Our target is a ribosome-associated protein of the HPF/RaiA family from Bacteroidota, or possibly one domain of it. The site is the face of a helix, rich in charged residues, together with the strand beside it.

Here is the target: MEILINSDNEVKMDQAGKDYFRAELQDSLKRFEDYVTRFEVYFSDETSNKDTPGDQKCVIEARIKGRNPEIVTSHASAQKAAFDASIDKIRTVLDRVIDQQRGH

And here is the starting binder, a nanobody: QVQLVESGGGLVQPGGSLRLSCAASGFTSDSLVILAMGWFRQAPGQGLEAVAAIEINSGRTYYADSVKGRFTISRDNSKNTLYLQMNSLRAEDTAVYYCAADGYYVGGGFYSEDYWGQGTLVTVSS

Predicted structure:
Amino acid sequence: MEILINSDNEVKMDQAGKDYFRAELQDSLKRFEDYVTRFEVYFSDETSNKDTPGDQKCVIEARIKGRNPEIVTSHASAQKAAFDASIDKIRTVLDRVIDQQRGH
Amino acid sequence: QVQLVESGGGLVQPGGSLRLSCAASGFTSDSLVILAMGWFRQAPGQGLEAVAAIEINSGRTYYADSVKGRFTISRDNSKNTLYLQMNSLRAEDTAVYYCAADGYYVGGGFYSEDYWGQGTLVTVSS
Repeated sequence: MEILINSDNEVKMDQAGKDYFRAELQDSLKRFEDYVTRFEVYFSDETSNKDTPGDQKCVIEARIKGRNPEIVTSHASAQKAAFDASIDKIRTVLDRVIDQQRGH
Repeated sequence: QVQLVESGGGLVQPGGSLRLSCAASGFTSDSLVILAMGWFRQAPGQGLEAVAAIEINSGRTYYADSVKGRFTISRDNSKNTLYLQMNSLRAEDTAVYYCAADGYYVGGGFYSEDYWGQGTLVTVSS
């Protein structure tokens, strides 16, 4: 199971930060390793001005064996909060994918 | 069809409390997953503000800074009713409050759809 952590130019994340989120994703989504070939995580700072608190964005894309990928997006005031929200979303989506494959 | 119906609004004095409810029904599609639910509000002449949200699977909650420590979002165990407990109400909390749900269609080409209630009015006035 491959895990790619990406950030845009406005998100300042060093390798230690990327290693942290990679480890968190692995621990959270390890049970999907037989179904998912790759997770891609995209961090961005959506602060266009001061009128929208929670400008951190986290996109998680799951590339699933034999089907189209699934993508979820979350916004929060901190990177970790946006990441945790997207982890929860992609977990819920992948549980439904597995249920569909098992004929539920 | 998905329906969200809010209730529990009304007139209350500053410092008082209200509990909003949102009854949800019509989640019948096998491919539709509700990822989160939440409360939004719109004061007269203002834009829409996110108030609180809850992740359906984890139960993790989020709050606007303006309501932290005063408002509590929750769901019942049947997962068909969303609540907002509003304590220590202030005049600036006066708004129409909307229940919303974040729907995601699995295998639908990244299709998502927001579901909204019709709103319930909360007026905080001395």

Nothing here has been measured, and every binding outcome is inferred from computed structures. We number residues straight along each chain, without an antibody scheme.

At the start, the binder's CDR1 loop lies along the target helix from Lys89 to Gln100, CDR2 sits at target Asp88, and CDR3 reaches target Glu70 and Ile71 on the strand. Each mutant is made from the running best and compared with it.

## Mutant 1

We begin with Leu35Glu and Ser58His, and computed binding goes down sharply. Binder Leu35 normally rests against target Lys89 and Thr92, while the backbone of binder Ser58 hydrogen-bonds to target Asp88. The mutant has no reliable pose to inspect. Glutamate near lysine sounds attractive, but partly burying a charge may be costly, and the bulkier histidine could also be responsible.

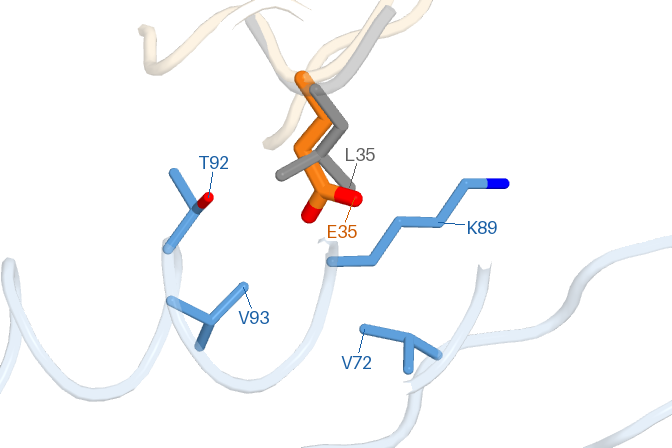
Leu35Glu is overlaid on the earlier pose, with the old side chain gray, the new one orange, and target residues including Lys89 and Thr92 blue. Each close-up shows one of several predicted models, with close polar atoms joined by dashes; only those that persist from model to model count as bonds in the text.

## Mutant 2

With Asn57Tyr and Asp102Glu, predicted affinity rises. Binder Asn57 gives up its hydrogen bond to target Asp88, and the replacement tyrosine lies against target Asp88 and Arg91 and hydrogen-bonds to target Arg31. In CDR3, the longer Glu102 keeps the salt bridge to target Lys89 and adds packing against it. Either gain in reach could help, and we carry both mutations forward.

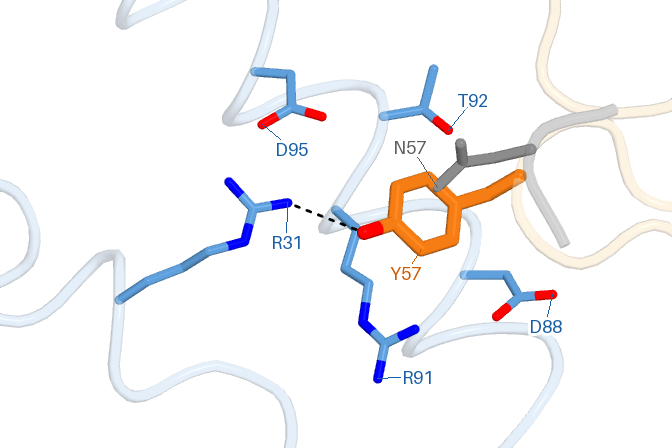
Asn57Tyr appears with target Arg31, Asp88 and Arg91.

## Mutant 3

Next come Ser29Asp and Tyr104Leu, and the modelled interaction gets much weaker. In the running best, Ser29 only grazes target Arg96. Binder Tyr104 is far busier, contacting target Glu70, Ile71 and Val93 and hydrogen-bonding to Glu70 and the Ile71 backbone. Leucine has neither ring nor hydroxyl, which makes it the likelier cause, though we get no dependable pose to check.

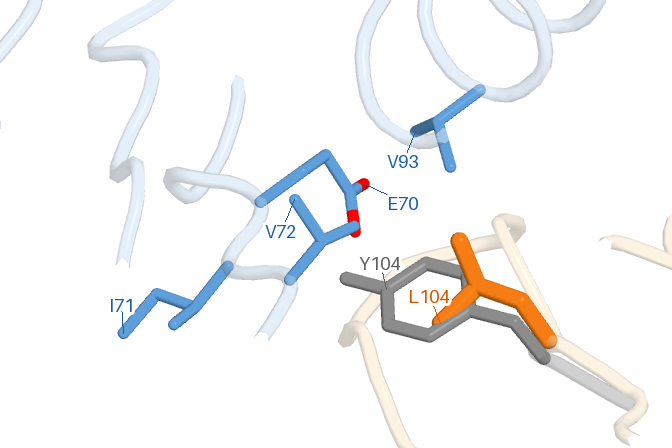
Tyr104Leu is placed on the earlier pose beside target Glu70, Ile71 and Val93.

## Mutant 4

Pair Glu55Tyr with Tyr104Leu, and predicted affinity falls steeply. Binder Glu55 touches target Ala85 and sits near the like charge of target Asp88, so removing its charge might offer relief. Yet the binder can no longer be placed with confidence. The loss of Tyr104, shared with the previous mutant, is again our suspect.

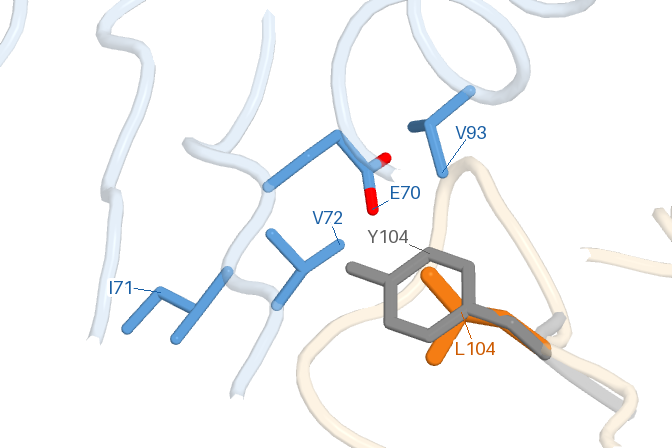
Target Glu70, Ile71, Val72 and Val93 are drawn around Tyr104Leu.

## Mutant 5

Now take Tyr57Asn with Gly103Val: computed binding goes up. Binder position 57 loses its bond to target Arg31, but the restored asparagine hydrogen-bonds to target Thr92, and the backbones of binder Ile56 and Asn57 both bond to target Asp88.

Binder residue 103 makes no lasting target contact before or after. Valine is less flexible than glycine and might steady CDR3, but we cannot separate the two effects. The new running best differs from the start by Asp102Glu and Gly103Val.

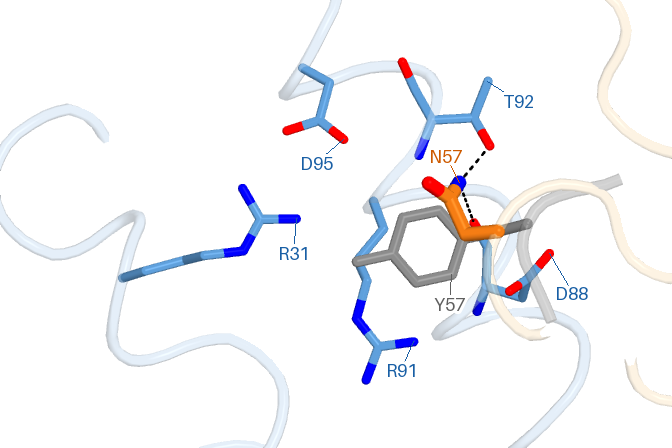
Tyr57Asn is shown near target Arg31, Asp88, Arg91 and Thr92.

## Mutant 6

Glu55Phe and Val106Thr together make the modelled interaction weaker. The phenylalanine removes a like charge beside target Asp88 and spreads over Ala85, Asp88 and Lys89, while binder residue 106 shifts from target Arg96 to Val97. However, the backbones of binder Ile56 and Asn57 let go of Asp88, and binder Ser31 loses its bond to target Gln100. The new contacts may not repay those losses.

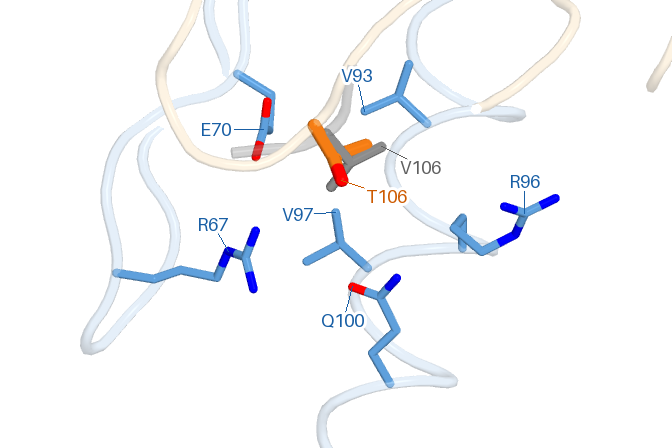
Val106Thr sits among target Val93, Arg96 and Val97.

## Mutant 7

The mutations here are Ile34Gln and Tyr104Phe, and computed binding goes far down. No trustworthy pose emerges. Binder Ile34 only brushes target Thr92, although it may support its own loop. Phenylalanine keeps the ring of binder Tyr104 but lacks the hydroxyl, suggesting that the hydrogen bonds to the target strand matter. The glutamine could contribute too.

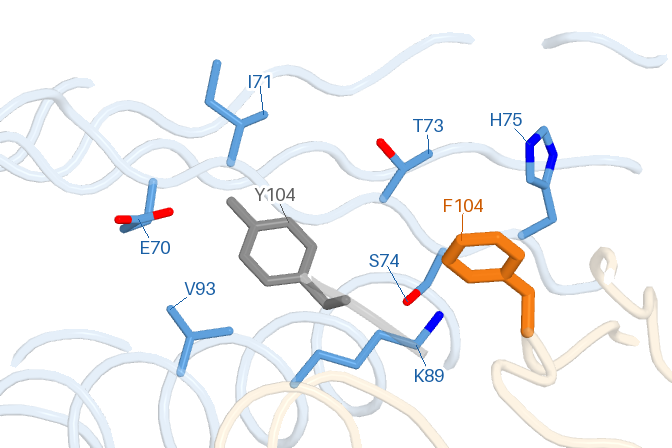
Tyr104Phe is laid onto the earlier pose near target Glu70, Ile71 and Thr73.

## Mutant 8

When we combine Leu35Gly and Glu102Gln, predicted affinity falls a long way. Both binder positions contact target Lys89 in the running best. Glycine removes the side chain that covers Lys89 and Thr92, and glutamine removes the charge needed for the salt bridge. Either loss could explain why the binder finds no convincing pose.

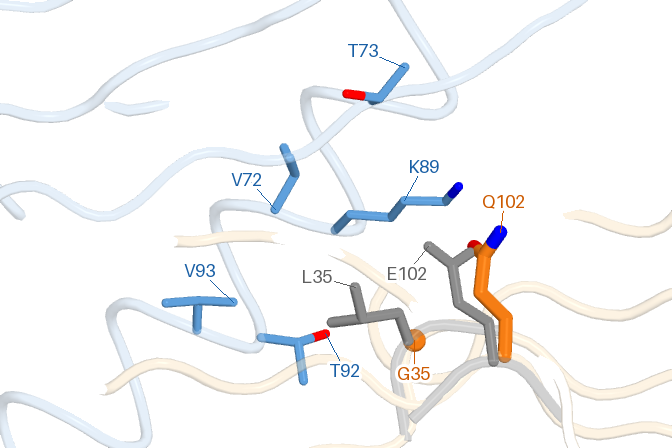
Glu102Gln and Leu35Gly are overlaid on the earlier pose with target Lys89 and Thr92.

## Mutant 9

We turn to Leu32Gln and Phe110Met, and the modelled interaction gets stronger. Binder residue 32 holds target Arg96 through its backbone, so that bond survives the swap. Methionine, flexible and nonpolar, covers target Pro69 and Ile71 as phenylalanine does. Apart from added packing between binder Asn57 and target Asp88, the contacts offer little explanation. Both mutations join the running best.

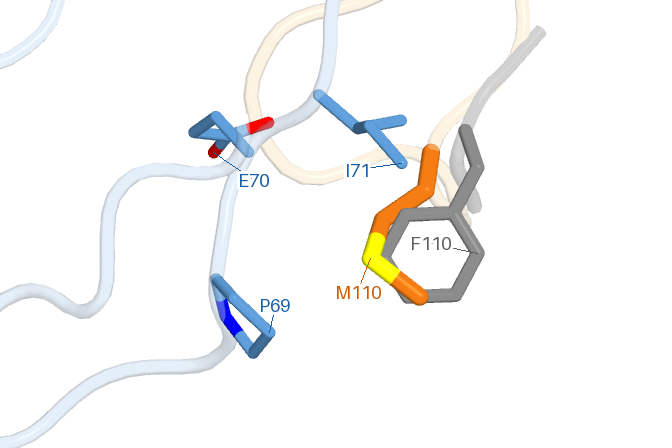
Phe110Met faces target Pro69, Glu70 and Ile71.

## Mutant 10

For Ser31Ala with Glu55Gln, computed binding goes down. Alanine lacks the hydroxyl of binder Ser31, and the hydrogen bond to target Gln100 disappears. Glutamine removes the like charge near target Asp88, which gains a salt bridge to binder Arg60 but loses its bonds to the backbones of binder Ile56 and Asn57. As in mutant 6, neutralizing position 55 comes with rearranged CDR2 contacts, which may offset any benefit.

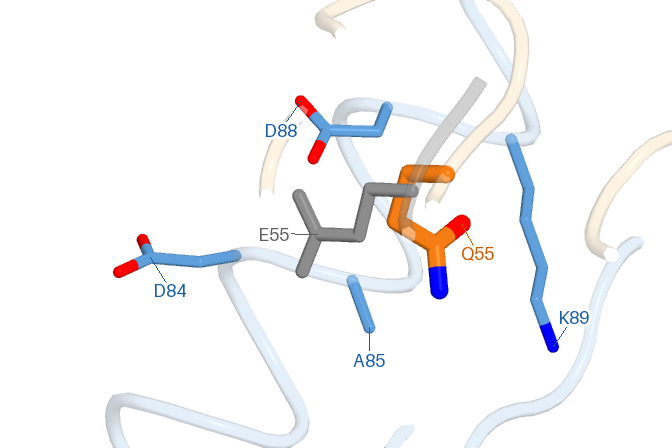
Glu55Gln is drawn with target Asp84, Ala85, Asp88 and Lys89.

## Mutant 11

Ser58Phe plus Tyr104Phe leaves the modelled interaction far weaker. With the pose uncertain, we reason from the running best. A large ring at binder position 58 might crowd CDR2 against target Asp88, and binder position 104 again loses the hydroxyl it offers the target strand. That missing hydroxyl is the common thread with mutant 7.

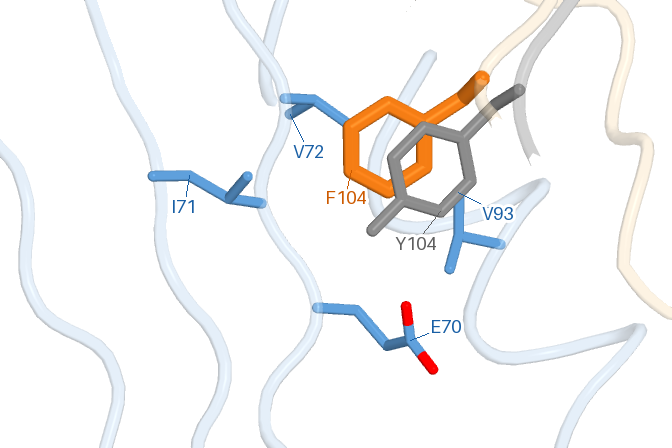
Tyr104Phe is set on the earlier pose alongside target Glu70, Ile71 and Val93.

## Mutant 12

Now we have Gln32Asp and Tyr104Met, and predicted affinity falls sharply. Aspartate might suit the nearby target Arg96, but there is no credible pose in which to see this. Methionine can supply nonpolar bulk, yet it is unlikely to reproduce tyrosine's hydrogen bonds to target Glu70 and Ile71, so it is the more probable cause.

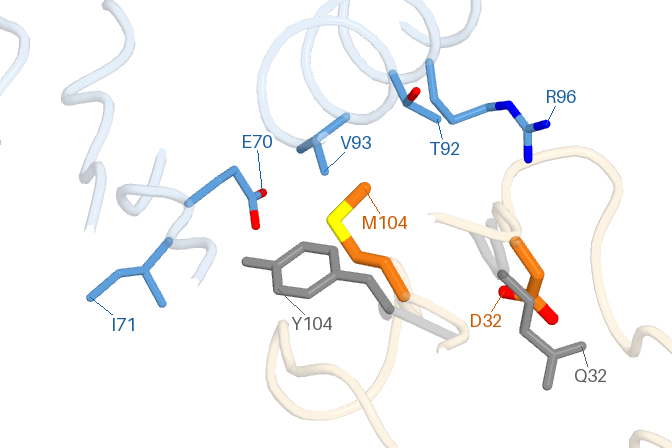
Tyr104Met and Gln32Asp are superposed on the earlier pose near target Glu70, Ile71 and Arg96.

## Mutant 13

Ile34Gln and Asn57His send computed binding steeply down. The glutamine makes no steady target contact. Histidine still touches target Asp88, but the hydrogen bonds from binder position 57 to Asp88 and Thr92 are gone, as is the one from binder Ile56. The compact amide seems to fit this spot better, though Ile34Gln, also present in mutant 7, may do its own damage.

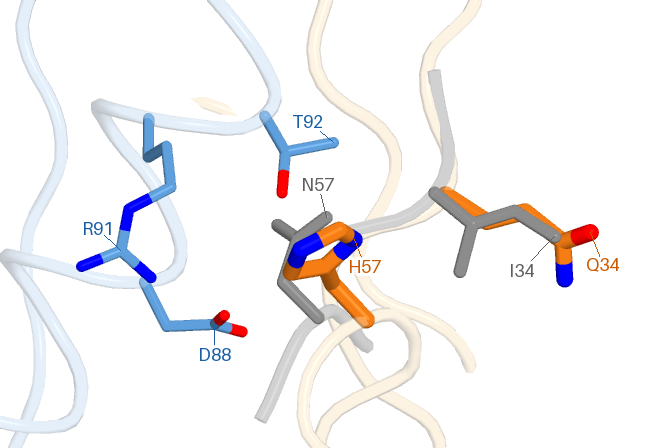
Asn57His and Ile34Gln appear beside target Asp88, Arg91 and Thr92.

## Mutant 14

With Ile56Leu and Gly107Glu, the modelled interaction gets much weaker. Binder Glu107 keeps the backbone bond to target Glu70 and even adds a salt bridge to target Arg67. Meanwhile, binder Leu56 scarcely reaches target Asp88, and binder Asn57 loses part of its hold there. Perhaps an exposed salt bridge cannot compensate for a loosened CDR2, or perhaps CDR3 needs glycine's flexibility.

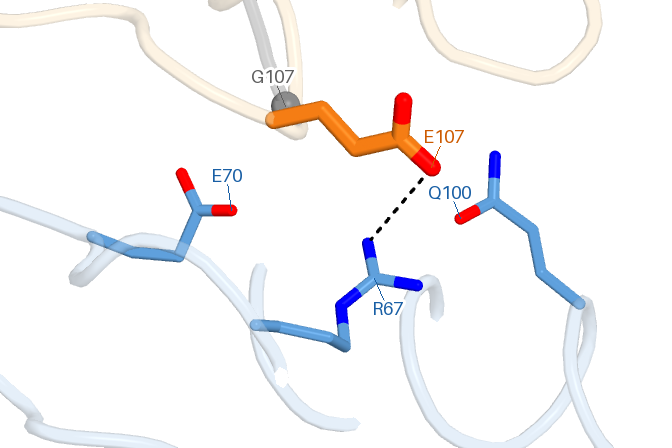
Gly107Glu is shown with target Arg67, Glu70 and Gln100.

## Mutant 15

Introduce Asp30Glu and Ser58Tyr, and predicted affinity falls. Binder residue 30 keeps its backbone bond to target Arg96. The tyrosine hydrogen-bonds to target Arg31 and Asp95, and binder Arg60 forms salt bridges with target Asp84 and Asp88. But the backbone bonds from binder residues 56 through 58 to Asp88 vanish, and they may be worth more than their replacements.

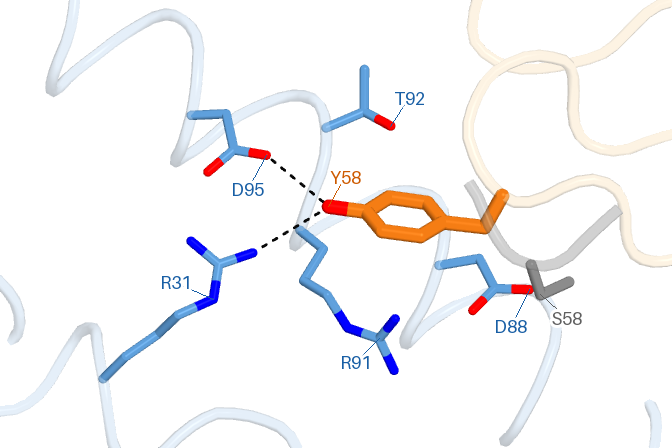
Ser58Tyr lies among target Arg31, Asp88, Arg91 and Asp95.

## Mutant 16

Here Asp30Glu comes with Val33Ile, and computed binding goes down by a large margin. Locally both add contacts: the backbone of binder Glu30 reaches target Gln100 as well as Arg96, and binder Ile33 adds target Val93 to Thr92 and Arg96. Yet binder Ser31 loses its bond to Gln100, and the backbones of binder Ile56 and Asn57 lose target Asp88. Extra bulk in CDR1 may shift the binder, though the contacts do not explain the size of the drop.

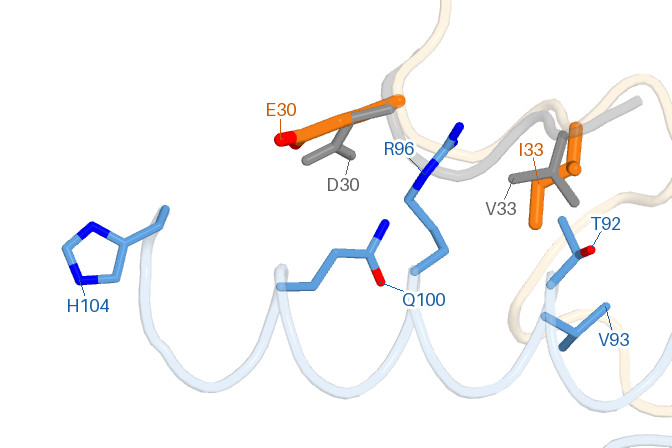
Val33Ile and Asp30Glu are drawn near target Thr92, Val93, Arg96 and Gln100.

## What the predictions favor

The best design overall is mutant 9, whose predicted affinity is far above that of the start. It carries Leu32Gln, Asp102Glu, Gly103Val and Phe110Met.

Its sequence is: QVQLVESGGGLVQPGGSLRLSCAASGFTSDSQVILAMGWFRQAPGQGLEAVAAIEINSGRTYYADSVKGRFTISRDNSKNTLYLQMNSLRAEDTAVYYCAAEVYYVGGGMYSEDYWGQGTLVTVSS

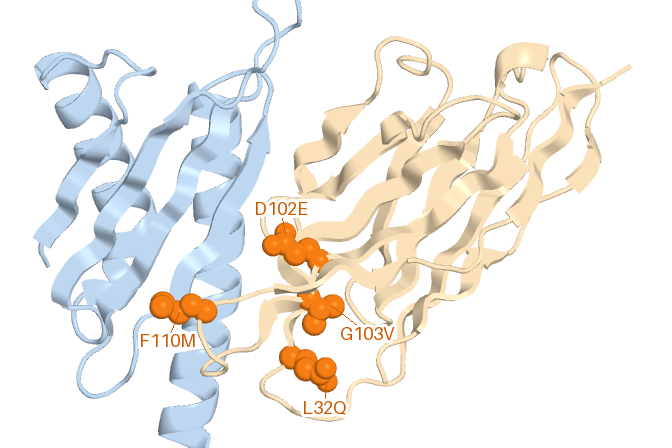
The whole complex shows the target in pale blue and the binder in pale orange, with side chains that differ from the start as orange spheres.

So what does this target want? Since the mutations come in pairs, our reading of each position is an inference. Along the target strand, the predictions favor tyrosine at binder position 104, with a ring for packing and a hydroxyl for hydrogen bonding. Every mutant that replaces it loses a reliable pose. Nearby, the best design keeps Gly107 and puts nonpolar Met110 over target Pro69 and Ile71.

Along the helix, they favor a leucine at binder position 35 and an acid at 102 to meet target Lys89, with small Ser31 bonding to target Gln100 and compact Val33 against Thr92 and Arg96. In CDR2, they favor Ile56, Asn57 and a small Ser58, presenting their backbones to target Asp88.

The things to avoid, on these predictions, are stripping the contacts around target Lys89, putting rings at binder position 58, and gaining new packing or salt bridges at the expense of that backbone grip on Asp88.